# Side-chain swaps in a minibinder against a *Mucilaginibacter* DUF1320 protein

The site on this DUF1320 domain-containing protein from *Mucilaginibacter* poses a problem of mixed chemistry. Its helices and loops present leucines, isoleucines and a tryptophan among acidic side chains and lysines. A binder must cover the nonpolar surface while compensating any charged group that it shields from water.

Target sequence: MAFISKDDLTSLMYEEDMDAITEGKDEEITGDTGAIAIGITEAKGYLNRFDTAVLFAREENERDPLLVETCKSLALYYLTKKCAPNQNVKDIRAAANDARIWLAKVQSGKLTPIGWPLKAAPEANTFFHVSSYPKRKNNI

Starting design, a 73-residue helical minibinder: SRKELKRFIKHNMEQLRASAGLSDEDMEKIRKILEKEANKVLEDGNEHEINRVSYKIARFVMRVMIELDDKNQ

Here is the predicted structure of the unmutated complex.
Amino acid sequence: MAFISKDDLTSLMYEEDMDAITEGKDEEITGDTGAIAIGITEAKGYLNRFDTAVLFAREENERDPLLVETCKSLALYYLTKKCAPNQNVKDIRAAANDARIWLAKVQSGKLTPIGWPLKAAPEANTFFHVSSYPKRKNNI
Amino acid sequence: SRKELKRFIKHNMEQLRASAGLSDEDMEKIRKILEKEANKVLEDGNEHEINRVSYKIARFVMRVMIELDDKNQ
Repeated sequence: MAFISKDDLTSLMYEEDMDAITEGKDEEITGDTGAIAIGITEAKGYLNRFDTAVLFAREENERDPLLVETCKSLALYYLTKKCAPNQNVKDIRAAANDARIWLAKVQSGKLTPIGWPLKAAPEANTFFHVSSYPKRKNNI
Repeated sequence: SRKELKRFIKHNMEQLRASAGLSDEDMEKIRKILEKEANKVLEDGNEHEINRVSYKIARFVMRVMIELDDKNQ
């Protein structure tokens, strides 16, 4: 059961257009190595400090809306990259770029989404670090 | 549905406030913009049109978060 569905993707691309570029092969979208799976995998790669098992197991209205939209943007990027590489899909590529920038800021802690479960630590107080490694710094 | 879209807007605005540090006045201006766009679709929009507006709203919020973080450099 994937975090997002083919129907979720219709916000950016009509189903008929998706069917045309995949030649009706839904596995390009929903298969184990399809665009949705690749997009979710990329998003998870930014989110190591979170409990992604819990975060991505949420369904329907329990899903974080910004995470849903970032995963949709990445999924459509990979779908068009594989199945429609010569088409002008400028908006899809721009959305994927925004998603990646946003995810990178979440990864670094510059942006902290509300209500995202952190990874379960063995004991929270032993894993708390404000500044882990003082590196030699010339300037900040 | 209109109720779900209002909840969606509320969640996005909460994420924006937590991340961006905008004033109450700026947050209200943004809320009014988002609600204006949403209301045009909710009265006579089909499901695809509503989903598209939701996507646009989320992207707009992400862009604001990105730009405000960049300015806080």

All structures and changes in binding described here are computed, not measured. Each mutant is made from, and compared with, the template, meaning the best design so far. Residues belong to the binder unless marked as the target's.

## 1. Glu14→Met + His48→Thr

This mutant is expected to bind about as well as the template. His48, on helix 3, packs against and hydrogen-bonds to target Thr10, whereas Thr48 makes no lasting contact. Position 14 only grazes target Ile114 with either side chain. The hydrogen bond therefore seems dispensable. Neither swap is kept.

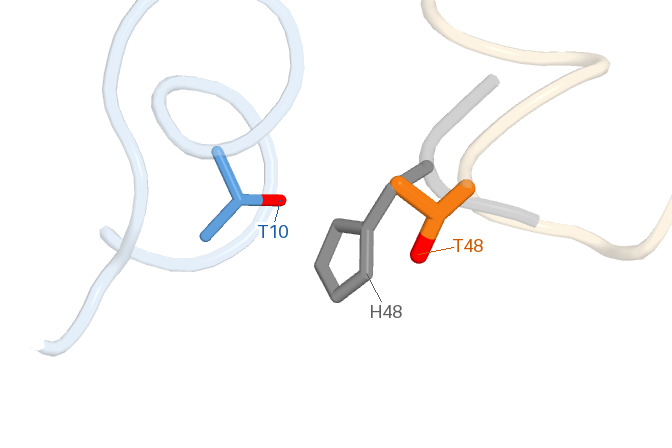
His48→Thr beside target Thr10, with the old side chain in gray, the new one in orange and the target in blue. These views use one predicted model apiece and draw its polar contacts as dashes; the discussion ignores those that don't recur across predictions.

## 2. Asn12→Arg + Arg59→Tyr

A much weaker binder is expected, and the template stands. Originally, Asn12 on helix 1 rests against target Leu66, while Arg59 on helix 3 touches target Ala95 and forms a salt bridge with target Asp98. The mutant cannot be placed reliably on the target. A charge beside leucine or a rigid ring at position 59 could be responsible.

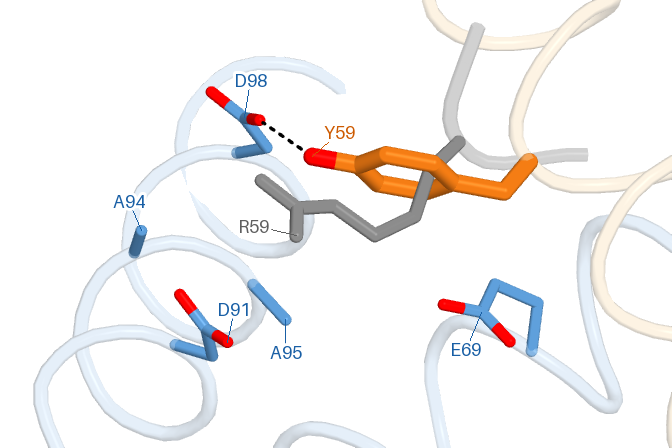
Arg59→Tyr with target Asp91, Ala95 and Asp98.

## 3. Tyr55→Phe + Met62→Phe

The pair is expected to weaken binding and is dropped. In the template's helix 3, Tyr55 lies against target Leu12 and Glu69, and Met62 against target Thr70 and Trp102. The mutant's binding geometry is uncertain. Removing a hydroxyl near an acid may be costly, as may replacing a pliable methionine with a ring.

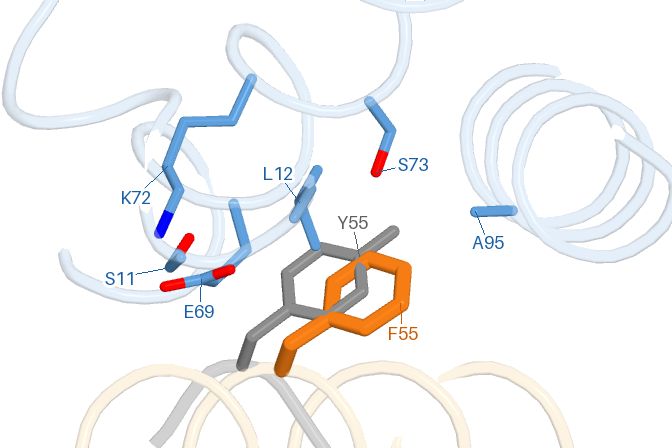
Tyr55→Phe with target Leu12, Glu69 and their neighbours.

## 4. Met62→Leu + Ile66→Arg

This mutant is expected to be a far weaker binder and is discarded. Met62 and Ile66 both contact target Trp102 in the template, with Ile66 also reaching target Ile101 and Lys105. No dependable arrangement emerges for the mutant. Arginine plausibly suits a greasy patch bordered by lysine poorly, although branching at position 62 could also interfere.

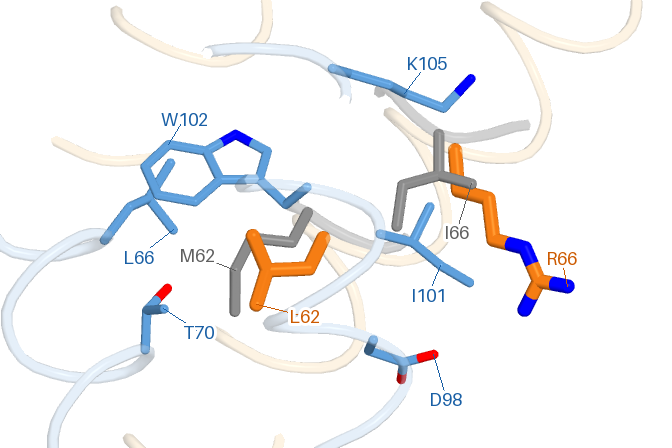
Met62→Leu and Ile66→Arg with target Thr70, Ile101, Trp102 and Lys105.

## 5. His11→Tyr + Tyr55→His

Stronger binding is expected, and both swaps enter the template. Tyr11 keeps the histidine's contact with target Pro65, extends to target Leu66 and hydrogen-bonds to target Asp64. His55 preserves packing against target Leu12 and Glu69 and adds a hydrogen bond to the latter. These gains apparently outweigh the loss of Gln15's bond to target Asp64 and of the contacts from Val61 and Met65 to target Leu66.

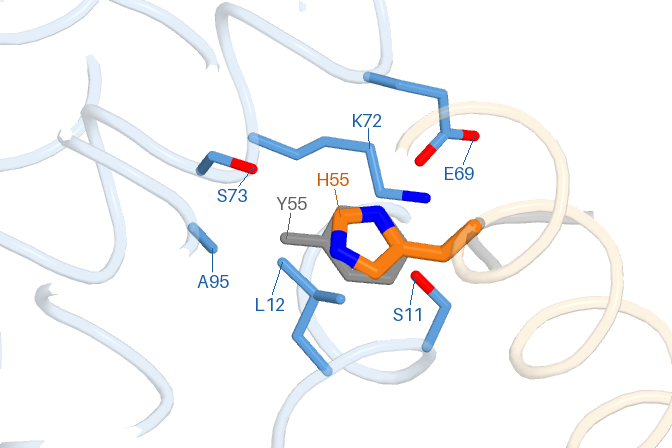
Tyr55→His with target Leu12, Glu69 and surrounding residues.

## 6. Glu14→Ile + Arg63→Asn

The expected result is a weaker binder, so neither swap stays. Arg63 packs against target Asp98 and forms a salt bridge with it, but the short, neutral Asn63 scarcely reaches it. Ile66 also loses contact with that aspartate. Position 14 still only brushes target Ile114, making position 63 the likelier cause.

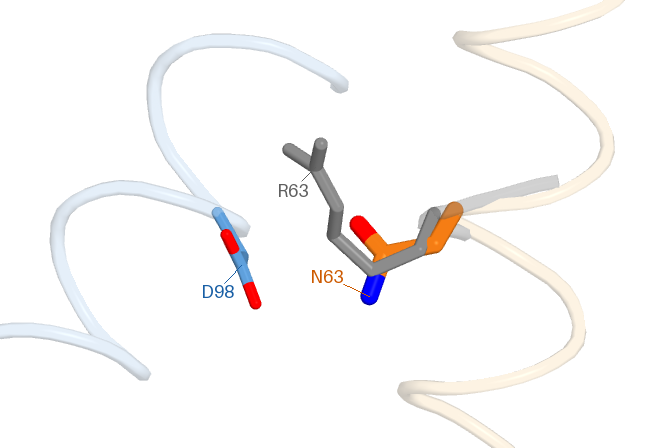
Arg63→Asn opposite target Asp98.

## 7. Phe8→His + Arg63→Lys

Expected binding is essentially unchanged, and the template is retained. His8 sits against target Pro65, as Phe8 does. Lys63 still contacts target Asp98, though without the salt bridge, and Ile66 again loses that residue. Compared with mutant 6, this suggests that a long, positive side chain suffices even without a close ion pair.

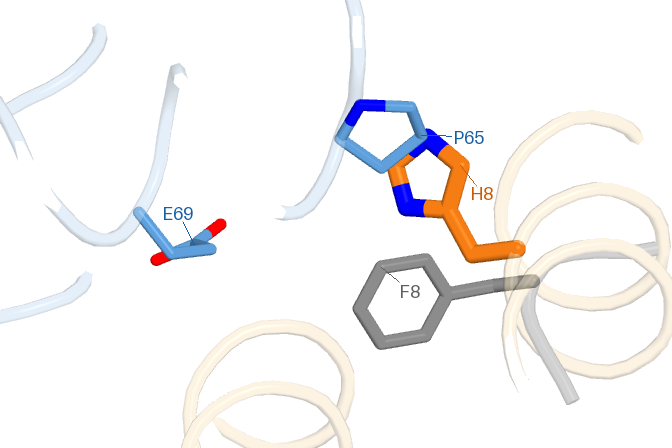
Phe8→His with target Pro65 and Glu69.

## 8. Gln15→Val + Ile66→Tyr

These swaps are expected to give a much weaker binder and are rejected. Val15 still touches target Leu66 and Ile114, but lacks the glutamine's contact with target Pro113 and its hydrogen bond to the backbone of target Ile114. Tyr66 retains target Ile101 while losing target Asp98, Trp102 and Lys105. Met65 also leaves the tryptophan, suggesting that the bulky ring may unseat helix 3.

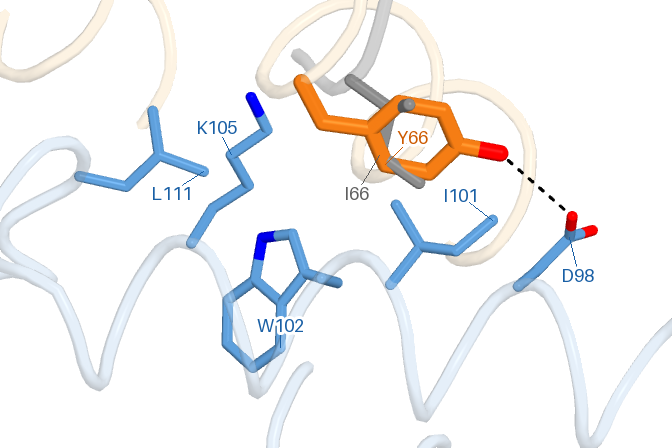
Ile66→Tyr with target Asp98, Ile101, Trp102 and Lys105.

## 9. Ser54→Asn + Asp69→Val

This mutant is expected to be a stronger binder and becomes the template. Val69 gives up the aspartate's salt bridge to target Lys105, stays against target Lys105 and Lys110, and gains target Leu111. Asn54 skims target Glu69, where serine has no stable contact, and Ile66 loses target Asp98. Exposed salt bridges often contribute little, so added nonpolar packing is a plausible explanation.

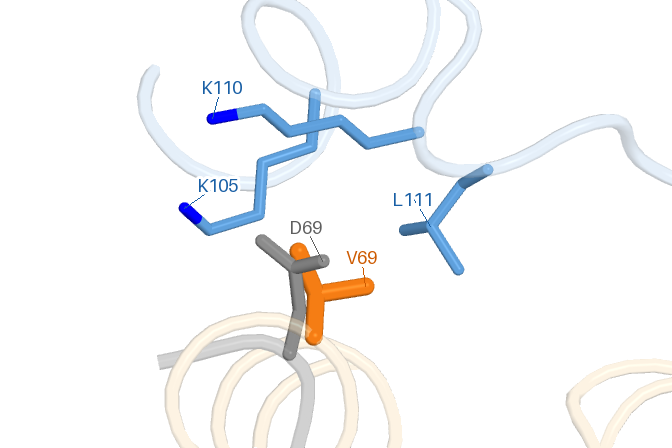
Asp69→Val with target Lys105, Lys110 and Leu111.

## 10. Gln15→Glu + Asn51→Ser

Binding is expected to weaken, leaving the template in place. Glu15 preserves the hydrogen bond to the backbone of target Ile114, but loses target Pro113 and brings negative charge close to target Asp64. Tyr11 stops packing against that aspartate, although Met65 regains target Leu66. Either residue at position 51 touches target Ser11, so charge repulsion is the more probable culprit.

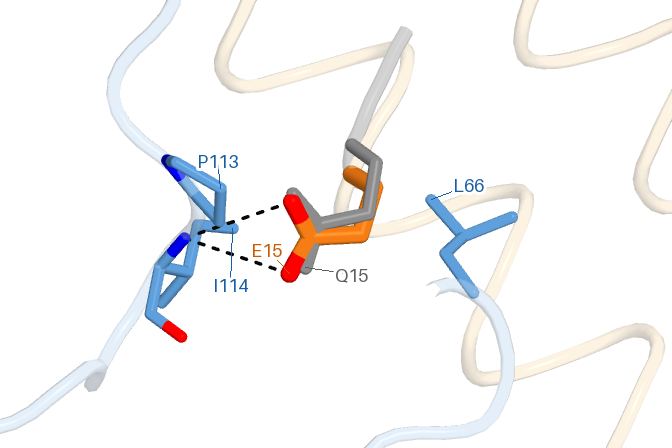
Gln15→Glu with target Leu66, Pro113 and Ile114.

## 11. Ala18→Tyr + Leu22→Ala

A stronger binder is expected, and both swaps are carried forward. Position 18 contacts target Ile114 before and after, while loop position 22 has no persistent target partner in either form. The new contacts arise elsewhere: Ser19 hydrogen-bonds to the backbone of target Thr112, and Gln73 meets target Lys110. The benefit may thus come indirectly, from how the binder settles.

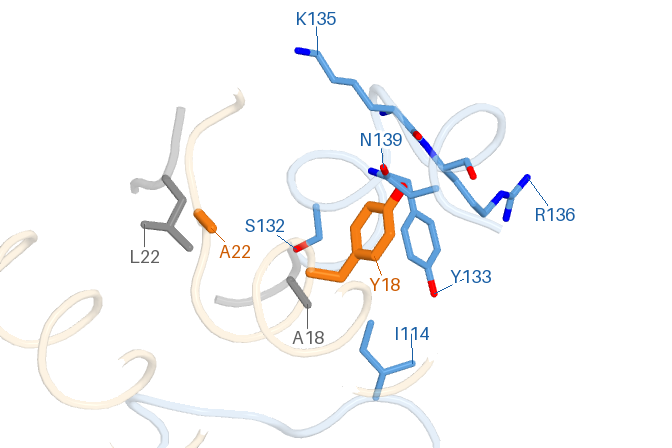
Ala18→Tyr and Leu22→Ala with target Ile114, Tyr133 and Arg136, the old binder superimposed on the new pose.

## 12. Asn12→Gln + Ser19→Gly

The mutant is expected to bind far more weakly and is set aside. Gln12, like asparagine, makes only glancing contact around target Leu66, and Gly19 still bonds to target Thr112, backbone to backbone. Farther away, His48 loses target Thr10 and Tyr14, and Asn51 loses target Ser11. The local contacts do not explain so large an effect, though glycine may destabilize helix 1.

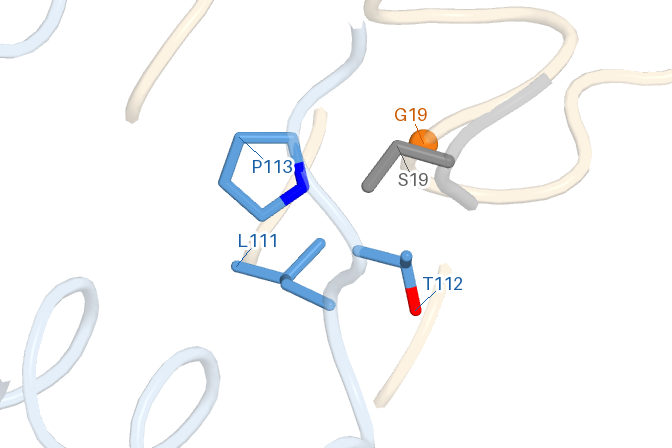
Ser19→Gly with target Leu111, Thr112 and Pro113.

## 13. Phe8→Val + Val69→Ile

No appreciable change in binding is expected, and the template stays. Val8 falls short of target Pro65, which Phe8 touches. Ile69 keeps target Leu111 and contacts target Lys110 in place of Lys105. Unless the effects cancel, position 8 contributes little and position 69 accepts either branched hydrophobe.

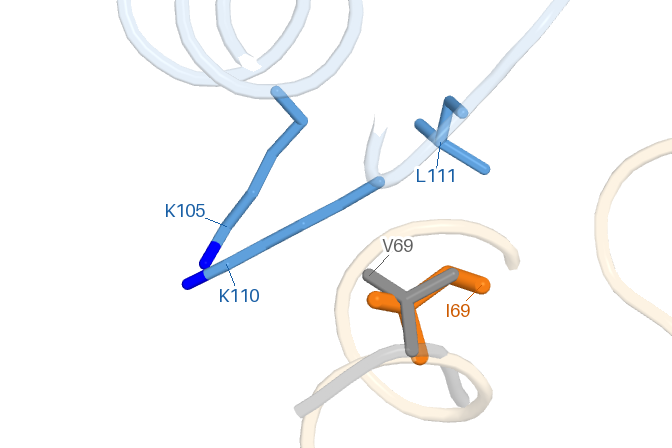
Val69→Ile with target Lys105, Lys110 and Leu111.

## 14. Phe8→Leu + Tyr18→Ser

This mutant is expected to be a comparable binder and is not adopted. Leu8 maintains the contact with target Pro65, and Ser18 the one with target Ile114. Tolerance of so small a residue at position 18 argues that the tyrosine ring is not essential to the gain in mutant 11.

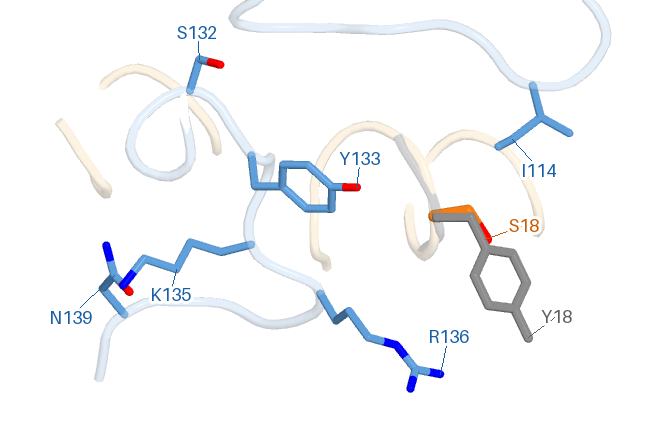
Tyr18→Ser with target Ile114, Tyr133 and Arg136.

## 15. Phe8→Trp + Arg63→Met

Weaker binding is expected, and both swaps are dropped. Trp8 remains against target Pro65. Met63 touches target Asp98 but cannot form the arginine's salt bridge, and Glu47 now approaches the like-charged target Asp7. Together with mutants 6 and 7, this points to a preference for positive charge at position 63, although a cost from tryptophan cannot be excluded.

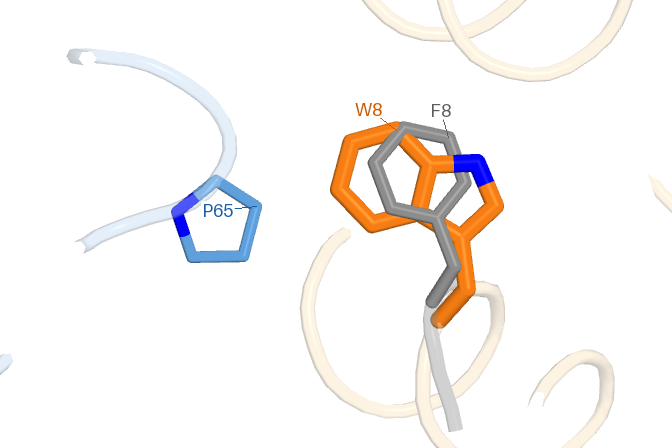
Phe8→Trp beside target Pro65.

## 16. Arg63→Met + Met65→Phe

This combination is expected to be a much weaker binder and is not kept. Met63 again forfeits the salt bridge to target Asp98. Phe65 retains target Trp102 and Leu111 and adds target Leu66. However, Gln15 loses that leucine, Tyr11 its packing against target Asp64, and Arg59 its salt bridge to target Asp91. The steeper decline than in mutant 15 suggests that the ring disturbs the wider fit.

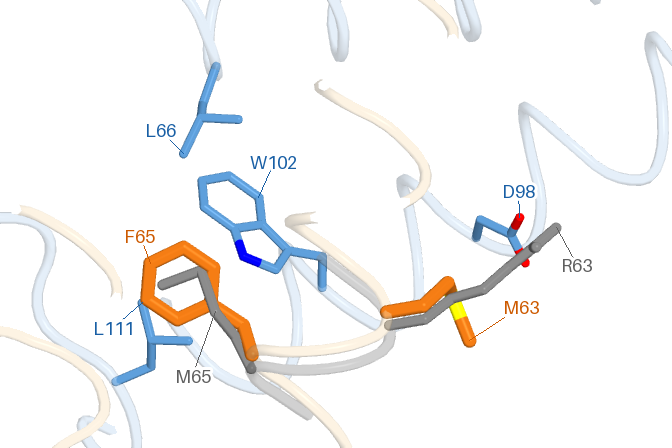
Arg63→Met and Met65→Phe with target Leu66, Asp98, Trp102 and Leu111.

## 17. Ala58→Leu + Arg59→Met

The mutant is expected to be a stronger binder and replaces the template. Ala58 touches only target Glu69, whereas Leu58 also reaches target Pro65 and Leu66. Met59 keeps target Ala95 but surrenders salt bridges to target Asp91 and Asp98. His55 and Met62 gain packing against target Glu69.

Fuller central packing appears to outweigh the missing bridges and several other costs: Phe8, His48 and Ile66 lose contacts with target Pro65, Thr10 and Lys105, respectively, and Glu47 nears target Asp7.

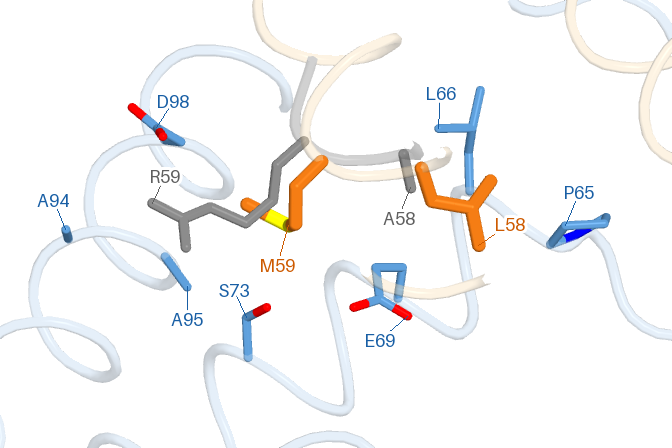
Ala58→Leu and Arg59→Met with target Pro65, Leu66, Glu69, Ala95 and Asp98.

## What the target wants from a binder

The best design is mutant 17, which is expected to be a far stronger binder than the starting design. It carries His11→Tyr + Ala18→Tyr + Leu22→Ala + Ser54→Asn + Tyr55→His + Ala58→Leu + Arg59→Met + Asp69→Val.

Final sequence: SRKELKRFIKYNMEQLRYSAGASDEDMEKIRKILEKEANKVLEDGNEHEINRVNHKILMFVMRVMIELVDKNQ

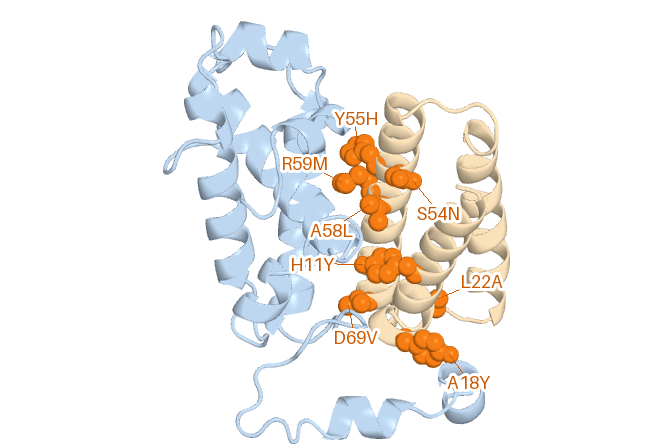
The final complex, with the target in pale blue, the binder in pale orange and side chains that differ from the start as orange spheres.

Because the swaps come in pairs, preferences at single positions are inferences. The predictions favor a nonaromatic, hydrophobic face on helix 3: Leu58 against target Pro65 and Leu66, Met59 against target Ala95, Met62, Met65 and Ile66 around target Trp102, and valine or isoleucine at position 69 against target Leu111.

Around that face, they favor hydrogen bonds from Tyr11 to target Asp64, His55 to target Glu69, and Gln15 and Ser19 to the target's loop backbone, plus arginine or lysine at position 63 facing target Asp98. Positions 8, 14, 18 and 48 appear more forgiving.

The predictions disfavor designs with aromatic rings at positions 59, 62, 65 or 66, arginine at 12 or 66, valine or glutamate at 15, glycine at 19, or a neutral side chain at 63.